Q: The target is the fructose-specific IIA component of a phosphotransferase system (PTS) from Lachnospiraceae.

Target sequence: MTKEVIKKEYIFTGMEVTTKEEALRAIAERAVELGLCRDVEETYEGFMERESQGPTGMQDGFAIPHTRCESVIQTGIVVMKSTKELEWESFDGKPVQIMIALIVPKENYGNEHIQILASLSRMLMKQDFRRKLTESDSAEEIFEVIHQAVAGE

Starting minibinder: NKKEELAKKIFELFKEAEEEGLLFMLSTVLVNSHMKLKDYKKEGLSKEEMKEKFMKKVEKHFPKVYKEYPEAKKMAEKAFDLVVELNN

A model of the two together, with the target as the first chain:
């Protein structure tokens, strides 16, 4: 019935993670605490395996780490903002501070994750969208901006 | 309107790709090409030069995707062309 891929509680600001590995492990830990994933290590390994296929750093401090693995219970978006710049191989060569992590169950047969990534991509093209996420430390504001992007328009 | 039409075109391109590796490559192309077009215009590059330069960067960044999926280059070019259309 309800496919709530993002909630205010999935947004974590003020984090002091300093490496890609530390960030991905912290995201995996939060995903398990939230009931979105079953196992921290399996989720972390899933993120790292995906990174080995091509780093997920994009532009202007953003990364979209993602994994599709057995540990994932339901599709979700976990957002993490670090107070530190992270070394993360990115398409534009800049360090990362904002991670929009997409987790997908291994037996996902729908198009939901495709629609989510397409919507996020379209919104990340916009400087205003990126600026709102970069300048805000409010979980509520970040939730509203991302929820609008993925809820369909 | 144009916003709804663009969103539909992006979704259809992503659905055509289907594979997770291709999807993220397309996402990266869309997000990065918008900013790079401004830089390329300041450099005085023609549209053909912009596309060629950007596509080389895509292949360098996603060598495993290019090796695994024969359609990778064509789909990346489609994504780049959508961004060019958006900026017209």
């Amino acid at each position: 019935m309800t496919k709530e891929v993002i909630k205010k509680e999935y947004i974590f600001t003020g984090m002091e993670v300093t490496t890609k590995e530390e960030a991905l492990r912290a995201i995996a830990e939060r995903a398990v605490e939230l009931g979105l994933c079953r196992d921290v290590e399996e989720t972390y390994e899933g993120f790292m395996e995906r990174e080995s296929q091509g780093p997920t750093g994009m532009q202007d401090g953003f990364a979209i780490p993602h994994t599709r693995c057995e540990s994932v219970i339901q599709t979700g978006i976990v957002v993490m903002k670090s107070t530190k710049e992270l070394e993360w191989e990115s398409f534009d060569g800049k360090p990362v501070q904002i991670m929009i992590a997409l987790i997908v169950p291994k037996e996902n047969y729908g198009n939901e994750h495709i629609q989510i990534l397409a919507s996020l991509s379209r919104m990340l093209m916009k400087q205003d969208f990126r600026r709102k996420l970069t300048e805000s430390d409010s979980a509520e504001e970040i939730f509203e901006v991302i929820h609008q992007a993925v809820a369909g328009e | 309107n144009k916003k709804e039409e663009l969103a539909k075109k992006i979704f259809e391109l992503f659905k055509e790709a289907e594979e997770e590796g291709l999807l993220f490559m397309l996402s990266t192309v869309l997000v990065n090409s918008h900013m790079k077009l401004k830089d390329y215009k300041k450099e005085g590059l023609s549209k053909e030069e912009m596309k060629e330069k950007f596509m080389k960067k895509v292949e360098k960044h996603f060598p495993k995707v290019y090796k695994e999926y024969p359609e990778a280059k064509k789909m990346a070019e489609k994504a780049f062309d959508l961004v060019v259309e958006l900026n017209n």

A: All structures and binding outcomes here come from computed models of the complex, not from measurements.

Q: Binder Val31, in helix 2, sits against the target's Met58, Ser121 and Leu124. Does swapping valine 31 to leucine make a better or a worse binder?

A: A far worse one, as predicted. The model finds no reliable placement for the binder, so there are no new contacts to read. Leucine may fit this spot less well than compact, beta-branched valine.

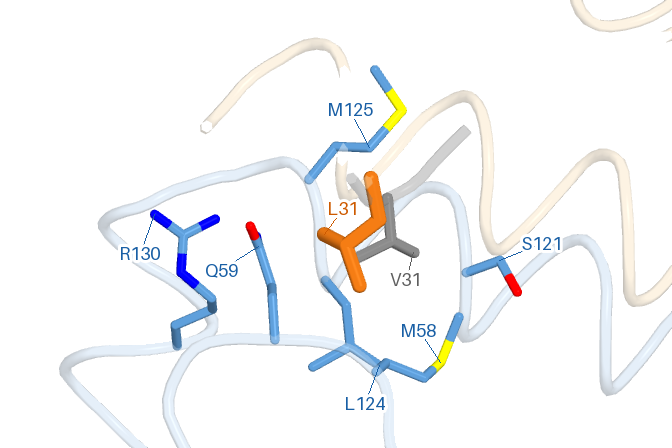
Valine 31 to leucine, with the old side chain gray, the new one orange, and target residues including Met58, Ser121 and Leu124 blue. Throughout, dashed lines are the polar contacts of just the one model drawn; the discussion ignores those that don't recur across predictions.

Q: At the same spot, does valine 31 to glutamate make the binder stickier?

A: No, it is predicted to be far less sticky, again without a dependable bound arrangement. Burying a charge beside the target's Met58 and Leu124 is probably costly.

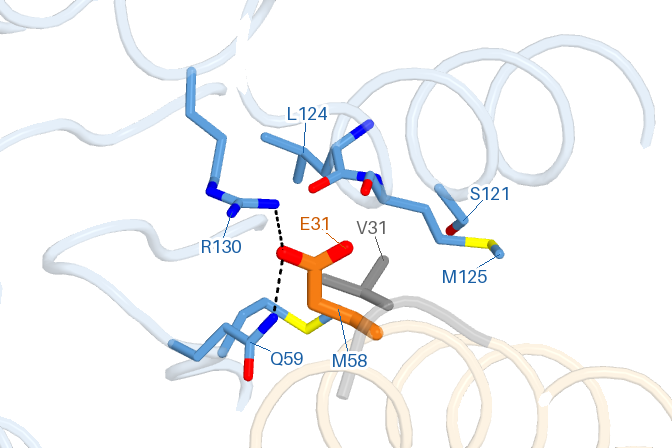
Valine 31 to glutamate, near target Met58, Ser121 and Leu124.

Q: Binder His61, in helix 3, touches the target's loop residues Ser90 and Phe91. What is the expected outcome of histidine 61 to valine?

A: Probably diminished binding. Valine keeps target Phe91 and picks up Pro55, but loses Ser90. A flat ring may cover this surface better than a short, branched side chain.

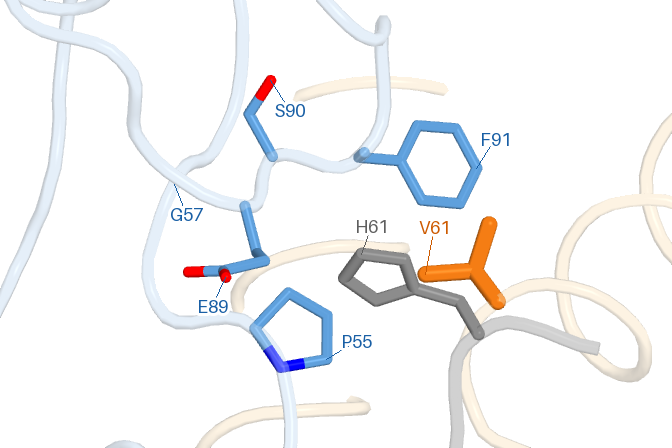
Histidine 61 to valine, near target Pro55, Ser90 and Phe91.

Q: Binder Ala7, in helix 1, rests on target Arg122. Does alanine 7 to leucine improve or worsen binding?

A: Neither; it looks neutral in the prediction, and the start remains the running best. Leucine adds target Ala118 and Ser119, while binder Leu23 loses target Ile114 and binder Phe24 loses target Arg50. The gains and losses may cancel.

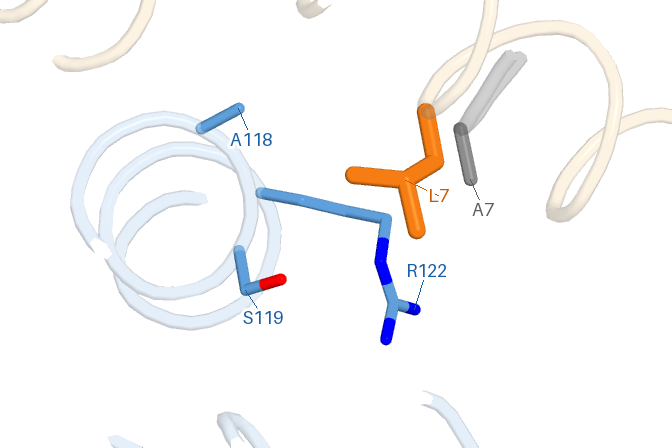
Alanine 7 to leucine, beside target Ala118, Ser119 and Arg122.

Q: Binder Ile10, in helix 1, lies against target Ala118 and Arg122. True or false: isoleucine 10 to lysine would cost some binding.

A: True, and the predicted loss is large. Lysine only grazes target Met125, and binder Ala7, Phe11 and Phe14 each lose a contact. A positive charge near target Arg122 may unsettle this helix's fit.

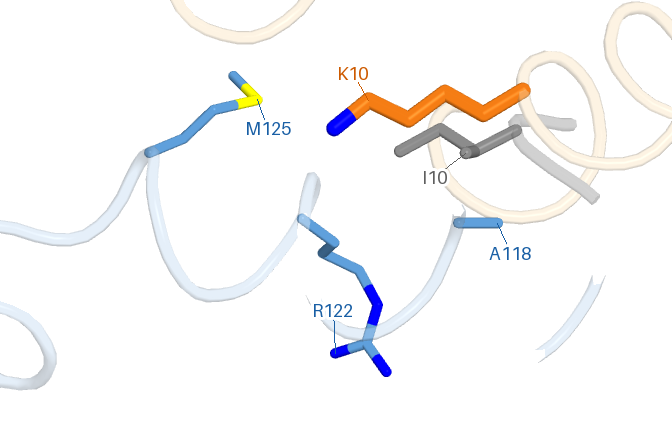
Isoleucine 10 to lysine, with target Ala118, Arg122 and Met125.

Q: Binder Lys57, in helix 3, leans on target Phe91 and hydrogen-bonds to its backbone. Is the lysine 57 to isoleucine design predicted to be the better binder?

A: No, predicted far worse. Isoleucine still touches Phe91, but its side chain cannot donate a hydrogen bond. That bond likely helps anchor the target loop, and packing gained elsewhere does not compensate.

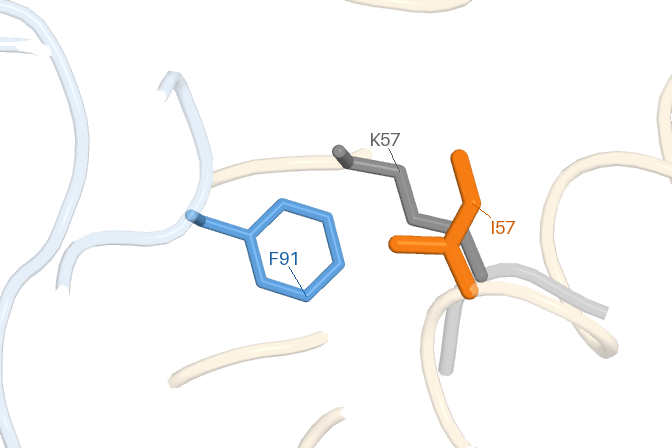
Lysine 57 to isoleucine, next to target Phe91.

Q: Back at binder Ile10, against target Ala118 and Arg122, could you assess whether isoleucine 10 to phenylalanine makes a better or a worse binder?

A: A worse binder, by prediction. The ring meets target Met125 instead, while binder Ala7, Phe11 and Phe24 each lose a contact. Since lysine also fares poorly, isoleucine's shape seems to matter here along with its hydrophobicity.

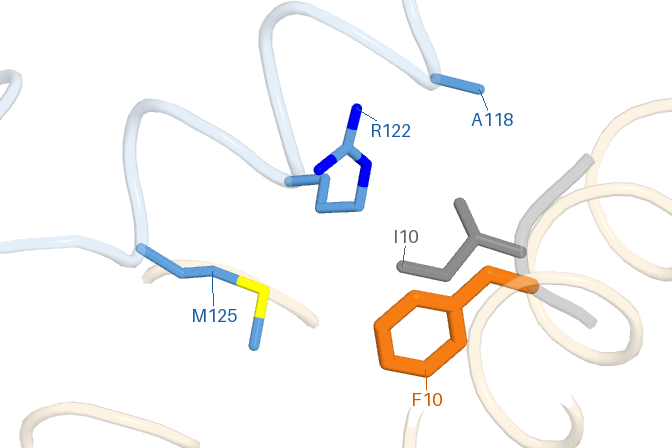
Isoleucine 10 to phenylalanine, with target Ala118, Arg122 and Met125.

Q: This design combines phenylalanine 14 to glutamate, lysine 15 to glycine, valine 31 to phenylalanine and histidine 61 to tryptophan. In helix 1, binder Phe14 touches target Leu117 and Ala118, and binder Lys15 touches target Asn111; the other two have the partners already described. Is the combination stickier?

A: No, it is modelled as less sticky. Binder Glu14 only brushes target Ala118, and Gly15 has no lasting partner. Binder Phe31 meets target Met58, Leu124 and Met125, while binder Trp61 covers target Pro55, Glu89, Ser90 and Phe91 and hydrogen-bonds to Pro55's backbone. Lost packing along helix 1 may outweigh the gains, but no swap can be blamed alone. Bulk at position 31 evidently does not always prevent a modelled complex.

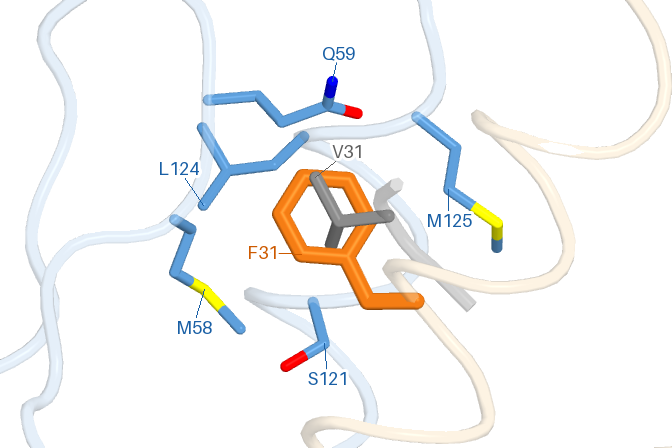
Valine 31 to phenylalanine, among target Met58, Leu124 and Met125.

Q: Binder Phe24, in helix 2, contacts target Arg50, Thr56, Met58, Ile64 and His66. What should we expect from phenylalanine 24 to tryptophan?

A: Diminished binding is expected. Tryptophan keeps Thr56, Ile64 and His66 and reaches target Leu117, but gives up Arg50 and Met58. The larger ring probably fits less neatly, and a new salt bridge from binder Glu20 to target Arg50 does not rescue it.

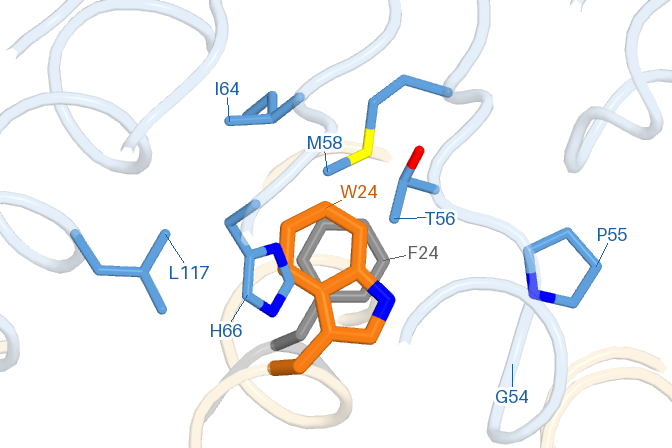
Phenylalanine 24 to tryptophan, among target Thr56, Met58, Ile64, His66 and Leu117.

Q: Binder Ala7 still touches only target Arg122. Can you tell me whether alanine 7 to phenylalanine improves or worsens binding?

A: It improves predicted binding, and this design becomes the running best. The ring spans target Arg122 and Met125, binder Glu4 forms a salt bridge with Arg122, and binder Phe14 reaches target Ile114. Binder Ile10 loses its contacts, so the aromatic face may take over the job of covering the arginine.

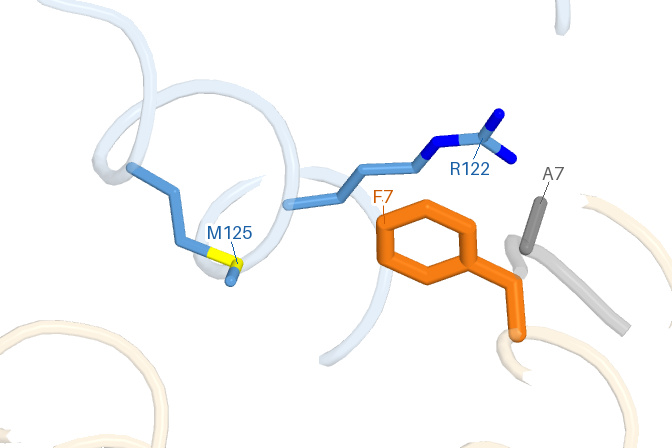
Alanine 7 to phenylalanine, beside target Arg122 and Met125.

Q: Binder Phe7 now lies on target Arg122 and Met125. True or false: phenylalanine 7 to glutamate would cost some binding.

A: True, binding is predicted to drop, so Phe7 stays. Glutamate touches Arg122 and forms a salt bridge with it, but Met125 is released and binder Glu4 loses its own bridge. The design seems to trade one charge pair for another while sacrificing the ring.

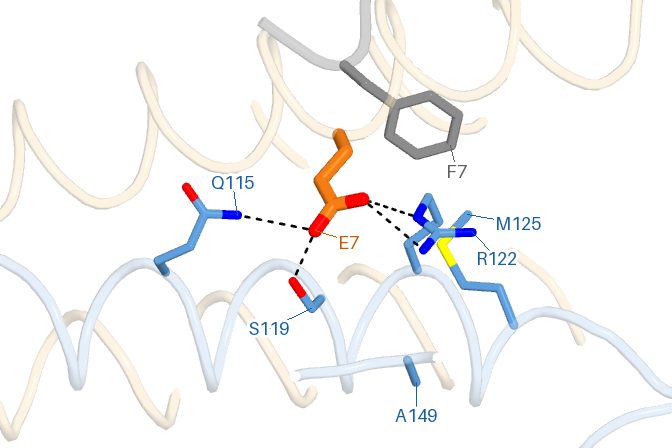
Phenylalanine 7 to glutamate, near target Arg122 and Met125.

Q: Returning to binder His61, against target Ser90 and Phe91, is the histidine 61 to phenylalanine design predicted to bind better?

A: Yes, predicted better, and Phe61 joins Phe7 in the running best. It keeps both partners and adds target Pro55 and Glu89. Binder Asn32 also gains hydrogen bonds to target Gln59 and the Met58 backbone. A nonpolar ring likely suits these loops; tryptophan covers them too, though its effect is not isolated.

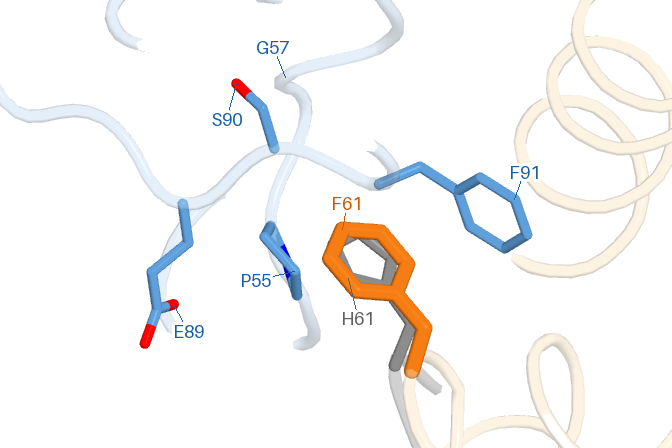
Histidine 61 to phenylalanine, with target Pro55, Glu89, Ser90 and Phe91.

Q: Besides making those hydrogen bonds, binder Asn32 in helix 2 nestles against target Gln59 and Phe91. Does asparagine 32 to leucine give a better or a worse binder?

A: A far worse binder, in the prediction. Leucine touches target Met58, Gln59 and Phe91 but makes neither bond, and binder Thr28 loses Phe91. The two side chains are similar in size, which points to the polar amide as the useful feature.

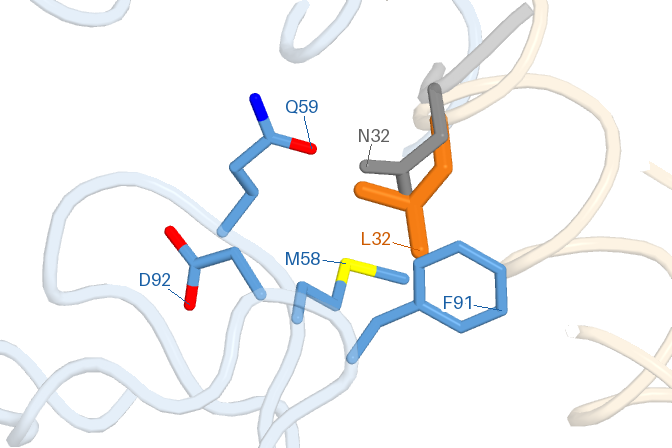
Asparagine 32 to leucine, among target Met58, Gln59 and Phe91.

Q: Consider phenylalanine 7 to alanine, glutamate 19 to lysine, asparagine 32 to leucine and methionine 35 to phenylalanine together. Binder Phe7 and Asn32 have the contacts just described, and Glu19, in a loop, has no stable partner. Binder Met35, in helix 2, touches target Gln59, Asp60 and Arg130. Is this design stickier?

A: No, it is computed to be far less sticky. Binder Ala7 hardly reaches target Arg122, Lys19 stays unengaged, Leu32 lacks the hydrogen bonds, and Phe35 misses target Asp60. The binder also loses Glu4's salt bridge and Ser27's hydrogen bond to target Ser121. The swaps at 7 and 32 are each unfavorable in other comparisons and probably contribute; the other two cannot be judged separately.

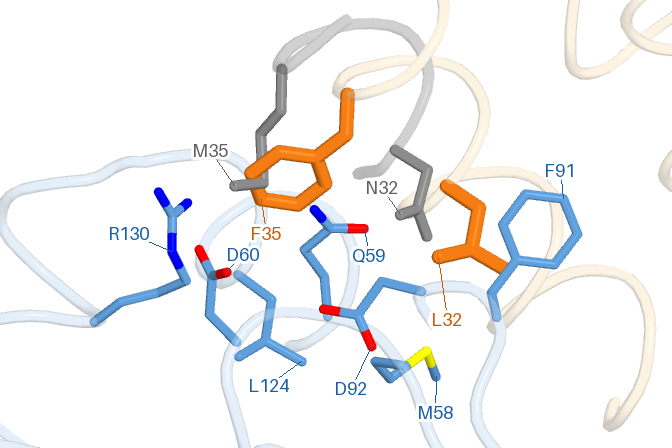
Asparagine 32 to leucine and methionine 35 to phenylalanine, near target Met58, Gln59, Asp60, Phe91 and Arg130.

Q: In the running best, binder Phe24 rests on target Thr56, Met58 and His66. What is the expected outcome of phenylalanine 24 to threonine?

A: Probably diminished binding. Threonine hydrogen-bonds to target Arg50 and His66 and still touches Thr56, but leaves Met58, whose backbone bond to binder Asn32 also disappears. Both threonine and tryptophan lose Met58 from this position, suggesting that phenylalanine's fit against it matters.

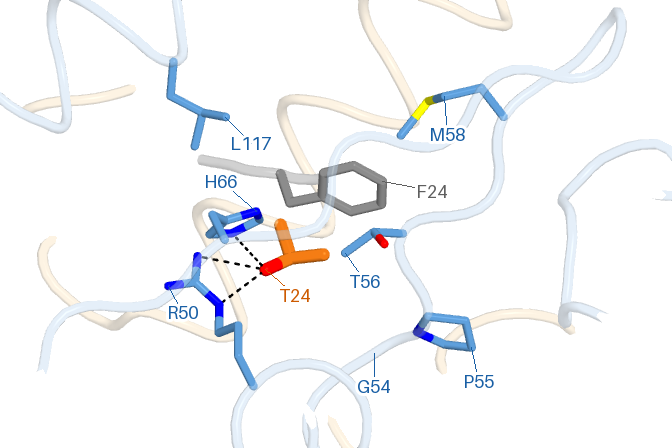
Phenylalanine 24 to threonine, with target Arg50, Thr56, Met58 and His66.

Q: Binder His34, in helix 2, touches target Met125 and hydrogen-bonds to its backbone. Does histidine 34 to asparagine improve or worsen binding?

A: Neither; predicted binding is comparable, and the running best keeps His34. Asparagine preserves both the contact and the bond, so a hydrogen-bond donor may be enough here without a ring.

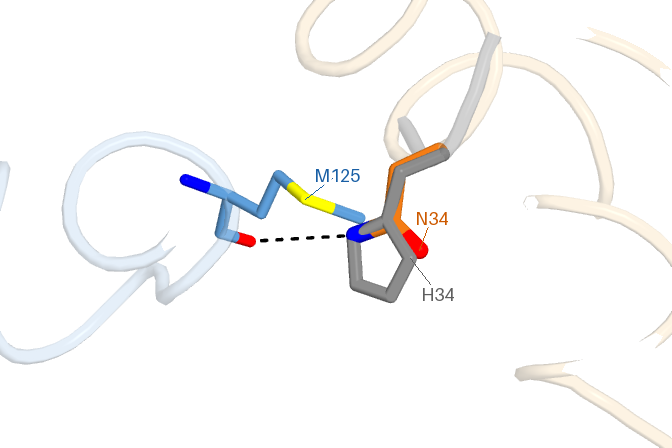
Histidine 34 to asparagine, beside target Met125.

Q: Take lysine 15 to valine, glutamate 20 to aspartate, glycine 21 to tyrosine and valine 58 to alanine. Binder Lys15 now only skims target Asn111 and Ile114. In helix 2, binder Glu20 touches target His66 and Gly21 has no regular partner; in helix 3, binder Val58 meets target Phe91. True or false: these swaps would cost some binding.

A: False; the design gains predicted binding and becomes the running best. Binder Asp20 forms a salt bridge with target Arg68, and binder Tyr21 lies against target Arg50 and Gln53. Binder Val15 remains marginal, and Ala58 scarcely reaches target Phe91. The new contacts at 20 and 21 are a plausible explanation, but no swap here is tried alone.

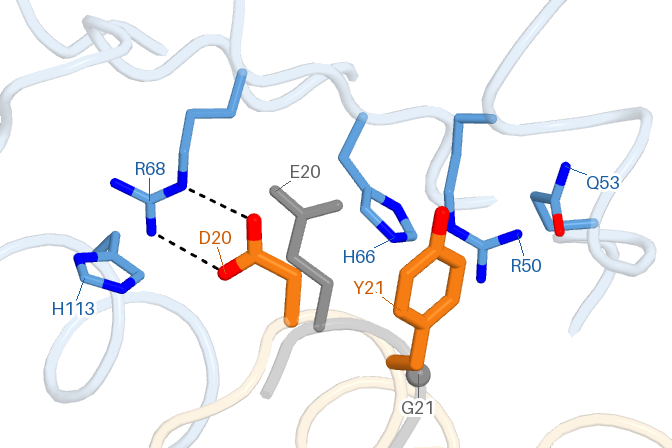
Glutamate 20 to aspartate and glycine 21 to tyrosine, near target Arg50, Gln53, His66 and Arg68.

Q: Which design comes out best overall?

A: The one carrying Phe7, Val15, Asp20, Tyr21, Ala58 and Phe61. It is predicted to bind far better than the start, with a confidently modelled interface.

Final sequence: NKKEELFKKIFELFVEAEEDYLLFMLSTVLVNSHMKLKDYKKEGLSKEEMKEKFMKKAEKFFPKVYKEYPEAKKMAEKAFDLVVELNN

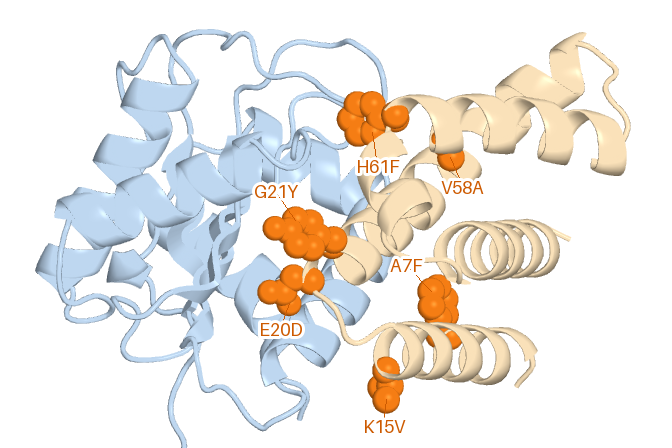
The whole final complex, with the target pale blue, the binder pale orange, and side chains that differ from the start as orange spheres.

Q: What does this target want from a binder?

A: The predictions favor closely fitted nonpolar side chains on helix 2: Phe24 against target Thr56, Met58, Ile64 and His66, and Val31 against target Met58, Ser121 and Leu124. They also favor hydrogen bonds to the backbone of target loops, from binder Asn32 to Met58 and from binder Lys57 to Phe91. At binder position 34, either histidine or asparagine serves.

On the flanking helices, they favor phenylalanine at 7, over target Arg122, and at 61, over target Pro55, Ser90 and Phe91. The best model also pairs binder Glu4 and Asp20 with target Arg122 and Arg68, sets binder Tyr21 on target Arg50 and Gln53, and keeps binder Phe14 on target Leu117 and Ala118, though their separate contributions are unknown.

The predictions disfavor leucine or glutamate at 31, tryptophan or threonine at 24, valine at 61, glutamate in place of Phe7 and, in the starting design, lysine or phenylalanine at 10. They weigh heavily against replacing the hydrogen-bond donors at 32 and 57 with hydrocarbon side chains, even when those still touch the target.